# Designing a minibinder for a prophage protein

The starting design is a helical minibinder of 65 residues, with no reliable placement on its target, a prophage protein from Gammaproteobacteria. All structures and outcomes here are computed predictions, with no affinity measurements behind them.

Starting design: MSVASLFVRLLRQHPDWFDKFAESNERALEEFESARSSGKAGERLAKLKRKAERVARKVLRRRSA

Target: MITPKEARQRTRTLVEHYINECECRDLTDIKHVLTALISMATQAIVATNGKETALQVLMNTFSHTAQHEVPYRMETTAEGNLNITVDRKH

Predicted complex (target, then binder):
Amino acid sequence: MITPKEARQRTRTLVEHYINECECRDLTDIKHVLTALISMATQAIVATNGKETALQVLMNTFSHTAQHEVPYRMETTAEGNLNITVDRKH
Amino acid sequence: MSVASLFVRLLRQHPDWFDKFAESNERALEEFESARSSGKAGERLAKLKRKAERVARKVLRRRSA
Repeated sequence: MITPKEARQRTRTLVEHYINECECRDLTDIKHVLTALISMATQAIVATNGKETALQVLMNTFSHTAQHEVPYRMETTAEGNLNITVDRKH
Repeated sequence: MSVASLFVRLLRQHPDWFDKFAESNERALEEFESARSSGKAGERLAKLKRKAERVARKVLRRRSA
């Protein structure tokens, strides 16, 4: 049996390995591979737990994303390198 | 050096950001299952939809020139 906390932990590891194995070259590649992951996971929830459960997850995700700002920004430098700027607590 | 490595570092250095997001969904699922048991799942989904619509309109209005 897996707990929600264990599922979170395994998912973090999975996403890290997935991103590394996809050999993403820029932020657009990260967007593509994560969009595919979200799409596939959503359909898996529909298949196993029904459409209402999937909608609950997606709508809560939408609301959380729209109401909370992340304390970081990813940018491409003038030299073409990726940089992350992190703001504390906003 | 790669974009993937930098993103993975972000995930590892700030687990509380990602855990907070995931916990929000875990809590919402518990509430949804409770609402299902009392026959209120449809009402809960309608509330979430209306909230999502309000938030979307607010975000679009905050886009300034």

Each design is compared with the working design, the best so far. Residues belong to the binder unless marked as the target's.

1. With Q13E, K20E and F21L, the binder ranks better than the start. It now takes a definite position, with L21 of helix 2 against target T61 and H64, and E20 beside target H64. E13 makes no lasting contact. Leucine may fit this patch more easily than phenylalanine, though its effect is not isolated. All three replacements enter the working design.

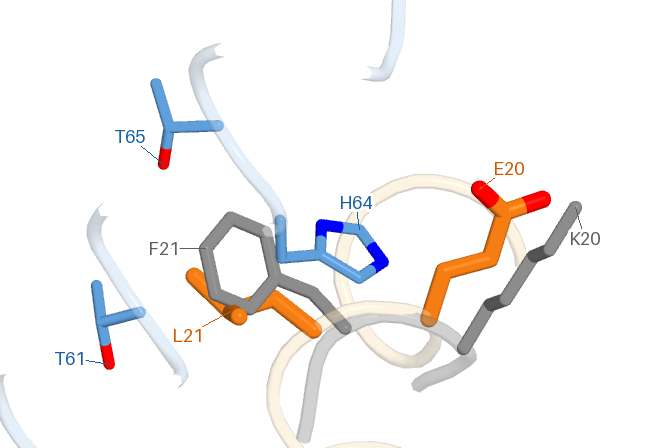
F21L and K20E near target T61, H64 and T65, with old side chains gray, new ones orange and target residues blue. Only one of the repeated predictions is pictured each time, with dashes for its possible hydrogen bonds; the text goes by what most predictions agree on, which may be fewer bonds.

2. K49M and K51I, in helix 3, rank worse and are dropped. The new hydrophobic side chains do what the lysines did: position 49 rests on target M59, and 51 grazes target S63 and Q67. Elsewhere N25 settles against target N60, but R36 loses its hydrogen bond to target T53 and L45 leaves target E52, which may explain the decline.

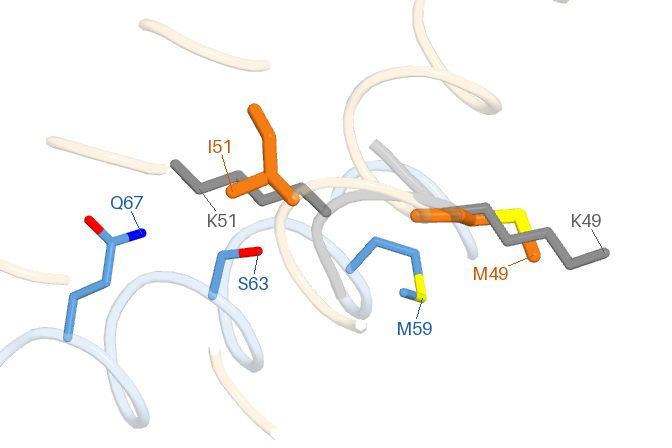
K49M and K51I beside target M59, S63 and Q67.

3. L21D with L29R is predicted to bind far worse. In the working design, L21 lies against target T61 and H64, and L29 covers target V57. With both charged, the binder can no longer be placed reliably. Burying a charge means stripping away its water, so one or both sites probably need a nonpolar side chain. The leucines stay.

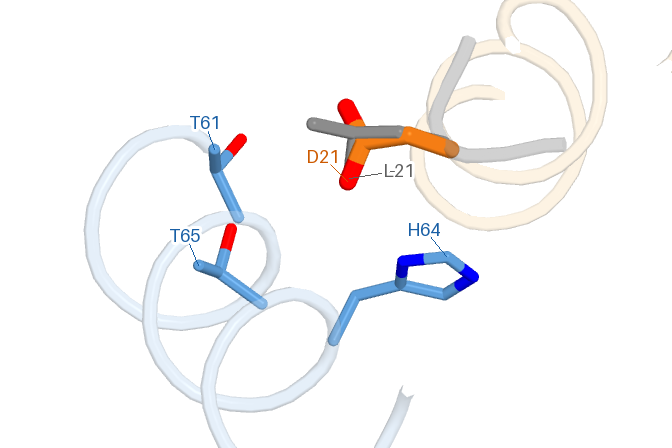
L21D with target T61, H64 and T65.

4. D19N and S24A leave the ranking about the same. N19 still touches target R8 but lacks the aspartate's salt bridges to target R8 and R12. A24 gives up serine's hydrogen bond to target N60 and only brushes that residue and target H64. These polar links from helix 2 appear dispensable, but neither replacement is adopted.

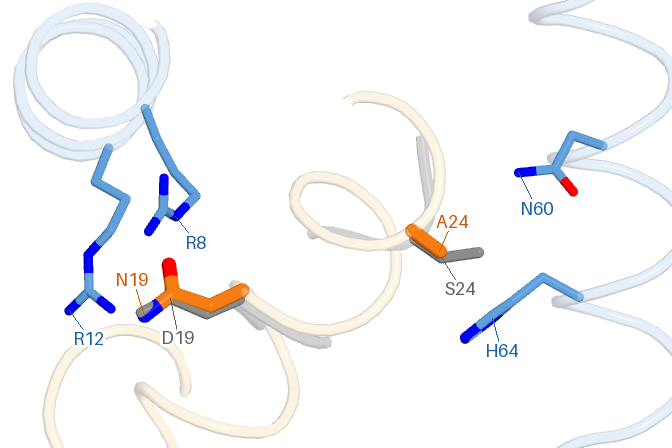
D19N and S24A among target R8, R12, N60 and H64.

5. The design carrying F32S and A56Y is inferior by the score and is set aside. The F32 ring, in helix 2, spans target E52, T53 and Q56, whereas serine offers only a hydrogen bond to target Q56. In helix 3, Y56 meets target F62 as alanine did, while L48 loses target M59. The missing ring is a plausible cause, although the bulky tyrosine could also contribute.

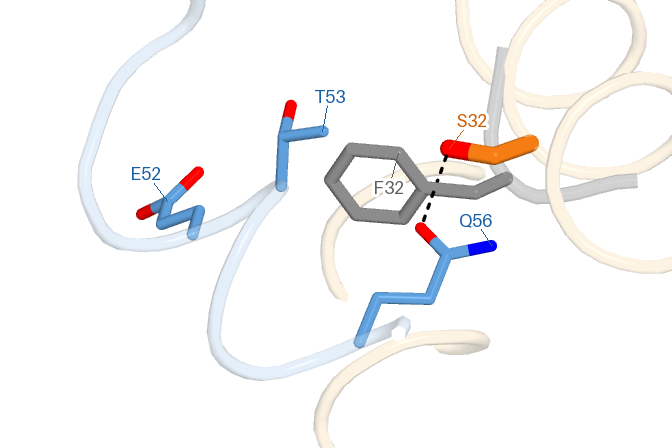
F32S next to target E52, T53 and Q56.

6. L48T and K49R together rank better. L48, in helix 3, leaned on target Q56, M59 and N60. Threonine keeps the first two and adds a hydrogen bond to target Q56, while R49 lies along target M59 as lysine did. Threonine's mix of methyl and hydroxyl may suit this partly polar surface, though arginine could share the credit. Both are carried forward.

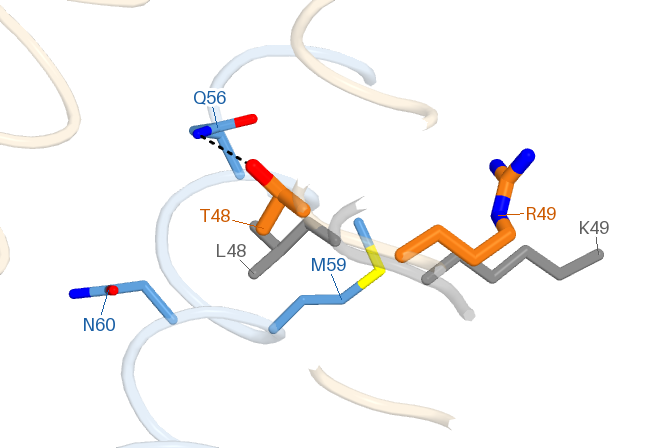
L48T and K49R alongside target Q56, M59 and N60.

7. Predicted binding is worse with V3N and S24Q, and neither is kept. V3, in helix 1, touches target R25, D26 and I30. Asparagine shifts to target D26, L27 and L82, hydrogen bonding to the backbone of the last. Q24 retains the bond to target N60 and reaches target H64, but A28 parts from target N60. The longer glutamine may disturb how helix 2 sits, though the shift at position 3 could also matter.

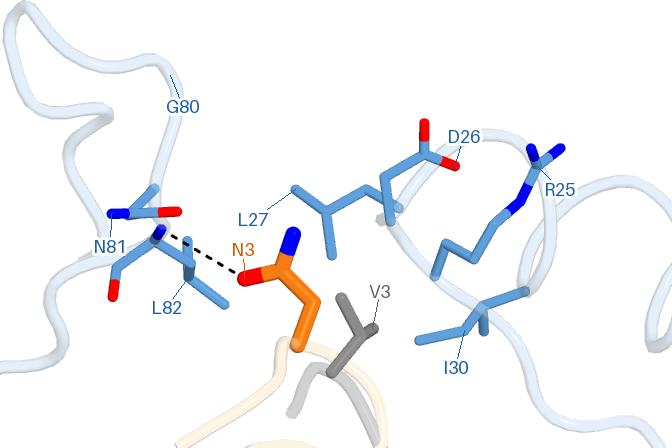
V3N amid target R25, D26, L27, I30 and L82.

8. V3K and A52V rank about level with the working design, which stays unchanged. K3 contacts target D26 and L27, leaving target R25 and I30. V52, in helix 3, adds target M59 to alanine's contact with target F62. Along helix 1, L10 trades target I84 for target V86, and R9 nears the like charge of target R88. Gains and losses may cancel.

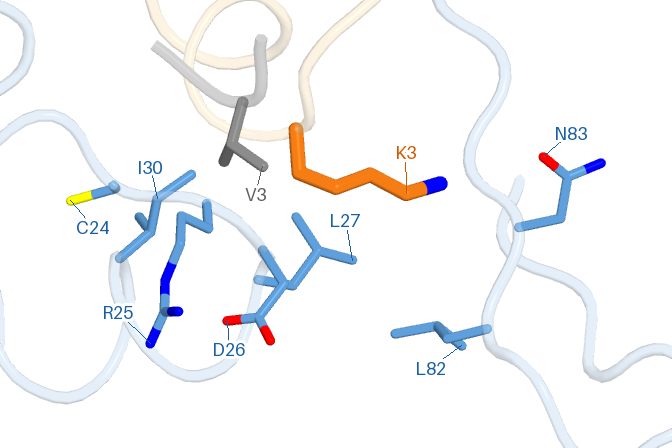
V3K near target R25, D26, L27 and I30.

9. Combining E13I, L21R and A22W ranks far worse, and all three are discarded. I13 finds target V86, and W22 extends alanine's contact with target R8 to target R12. However, R21 keeps target H64 while losing target T61, and F7, L11 and W17 lose target V15, E16 and Y72, respectively. As in design 3, a charge at 21 may be unwelcome, and tryptophan's bulk may also displace the helices.

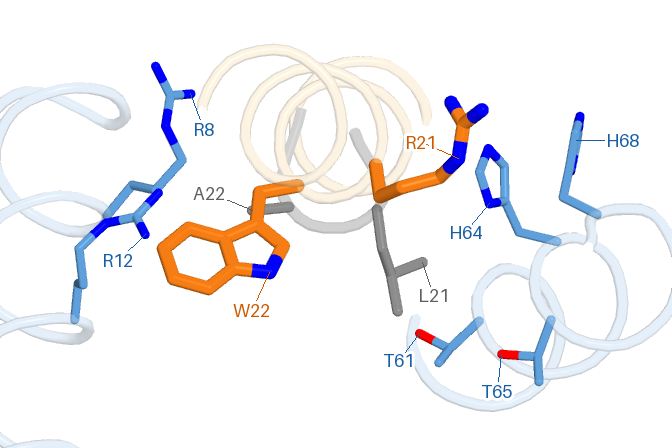
L21R and A22W with target R8, R12, T61 and H64.

10. L45M plus R49N is inferior by the score. Both helix 3 positions previously pressed on target M59. M45 retains target E52, L55 and Q56 but loses that methionine, and the shorter N49 scarcely reaches it. F32 also loses target T53. Uncovering the hydrophobic target M59 is a likely cost, and L45 and R49 remain.

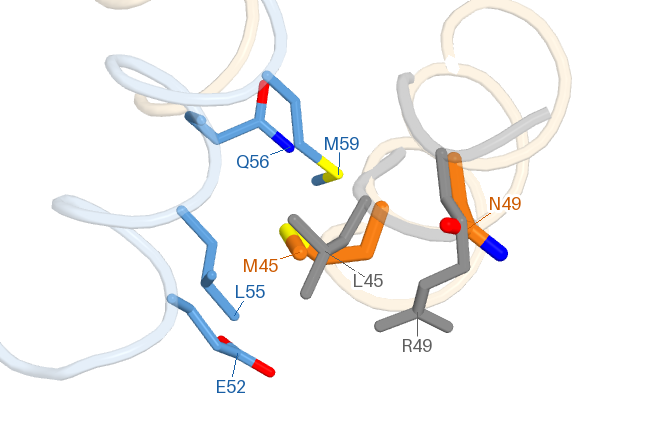
L45M and R49N beside target E52, L55, Q56 and M59.

11. With E23H and N25H in helix 2, the binder is predicted to bind far worse. H23 loses glutamate's salt bridge to target R8 and hardly touches it. H25 preserves asparagine's hydrogen bonds to target N60 and T61 and adds packing there and on target V57, while F7 loses target V15 and V55 loses target F62. The missing charge, crowding by the ring at 25, or both may be responsible. Neither histidine is kept.

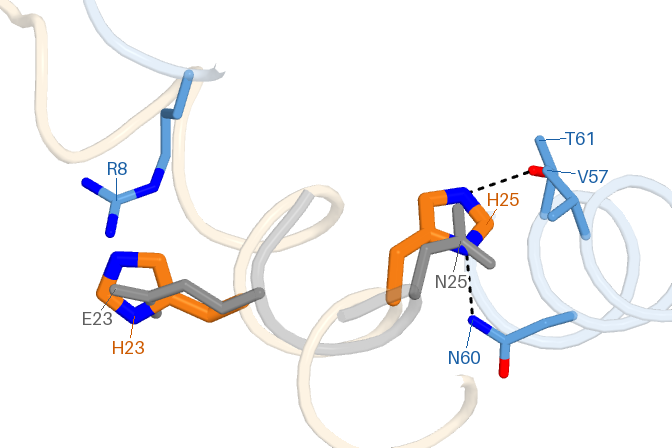
E23H and N25H among target R8, V57, N60 and T61.

12. V8R and A28S are superior by the score. V8, in helix 1, merely rested against target E16, whereas arginine forms a salt bridge with it and a hydrogen bond to target N20. In helix 2, S28 keeps alanine's contact with target N60 and adds a hydrogen bond to target Q56. Each gives polar target groups a partner, so either may account for the gain. Both join the working design.

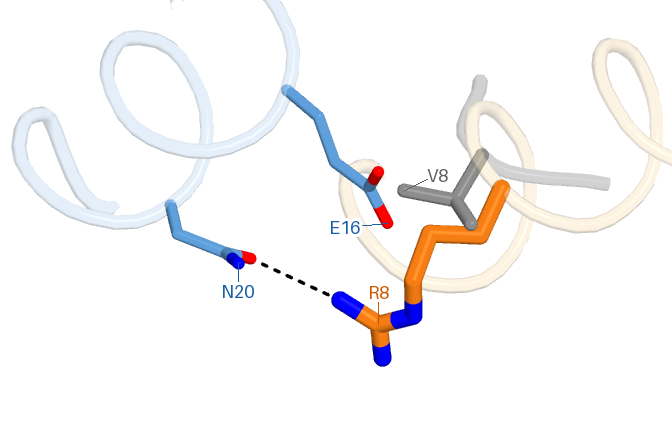
V8R with target E16 and N20.

13. H14E and R62P make little difference to the ranking and are not adopted. Position 14, in the loop after helix 1, touches target P71 with either side chain, suggesting that this contact does not require histidine. Position 62 has no persistent contact before or after. Proline usually disrupts a helix, but may be tolerated this near the chain's end.

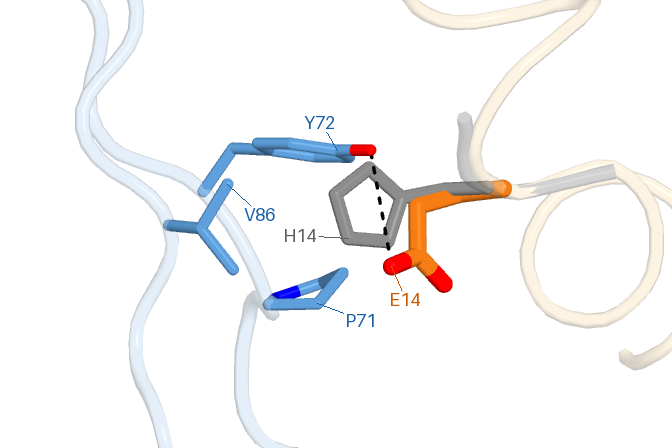
H14E near target P71, Y72 and V86.

14. S24H with F32L ranks far worse, so S24 and F32 stay. H24 lies against target N60 and H64 without serine's hydrogen bond. L32 holds target Q56 but loses the ring's contacts with target E52 and T53. Since design 4 tolerates losing the bond at 24, bulk is the likelier problem there. Reduced coverage at 32 may add to it, as in design 5.

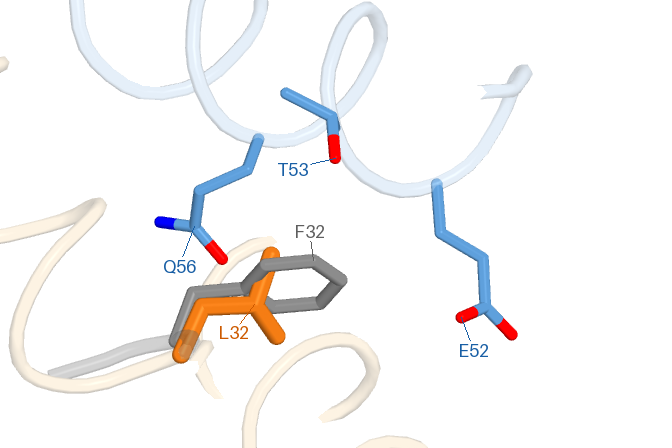
F32L alongside target E52, T53 and Q56.

15. The pair E26M and S28T is predicted to bind worse and is dropped. E26, in helix 2, touches target P4 and forms a salt bridge with target R8, but methionine keeps only the proline contact. T28 hydrogen bonds to target N60 where serine bonded to target Q56. The lost charge pair echoes design 11, though the redirected bond may also count.

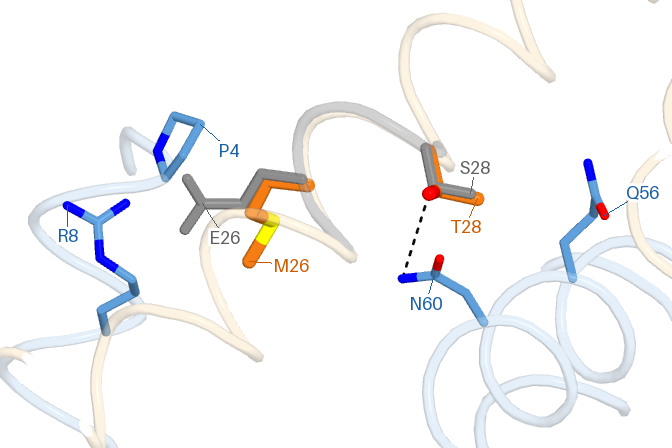
E26M and S28T beside target P4, R8, Q56 and N60.

16. V3L and W17L rank worse, and neither is retained. L3 adds target C24 and L82 to valine's contacts with target D26 and I30. At the start of helix 2, W17 spans target V70, P71 and Y72, but leucine misses the first of these. H14 also loses target P71, and F7 loses target E16. This stretch of the target may need tryptophan's broad ring, although the two effects are not separated.

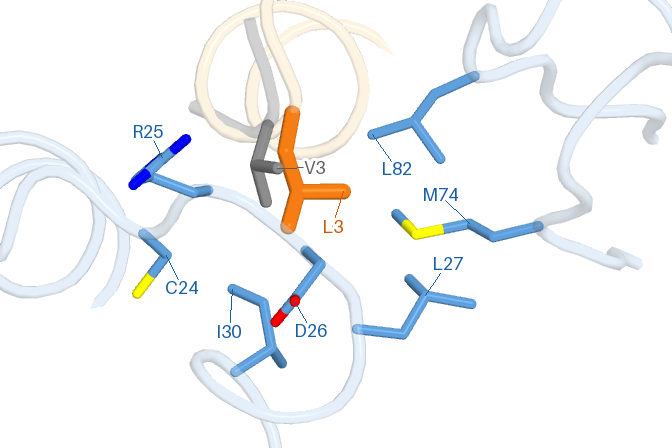
V3L amid target C24, D26, I30 and L82.

Design 12 is the best overall. It carries V8R, Q13E, K20E, F21L, A28S, L48T and K49R, ranks far better than the start and has a confidently predicted interface.

Final design: MSVASLFRRLLREHPDWFDELAESNERSLEEFESARSSGKAGERLAKTRRKAERVARKVLRRRSA

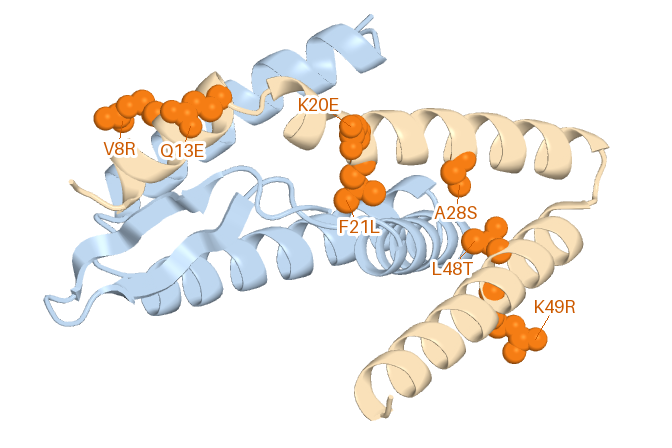
The final complex, with the target pale blue, the binder pale orange and side chains that differ from the start as orange spheres.

The predictions favor a binder whose helix 2 combines hydrophobic cover with polar pairing. The cover comes from W17 on target V70 to Y72, L21 on target T61 and H64, L29 on target V57, and F32 across target E52, T53 and Q56. Acidic side chains at 23 and 26 pair with target R8, while compact polar ones at 24, 25 and 28 hydrogen bond along target Q56, N60 and T61.

In helix 1, the favored pattern has F7 against target V15, E16 and I19, with arginine at 8 reaching target E16 and N20. In helix 3, L45, T48 and a long basic side chain at 49 surround target M59, with the threonine also bonding to target Q56, and alanines at 52 and 56 meet target F62.

The predictions argue against charges at 21 and 29, bulkier residues at 24 and 25, smaller ones at 17 and 32, removing the acids at 23 and 26, and uncovering target M59. Because every design changes several residues together, each of these preferences remains an inference.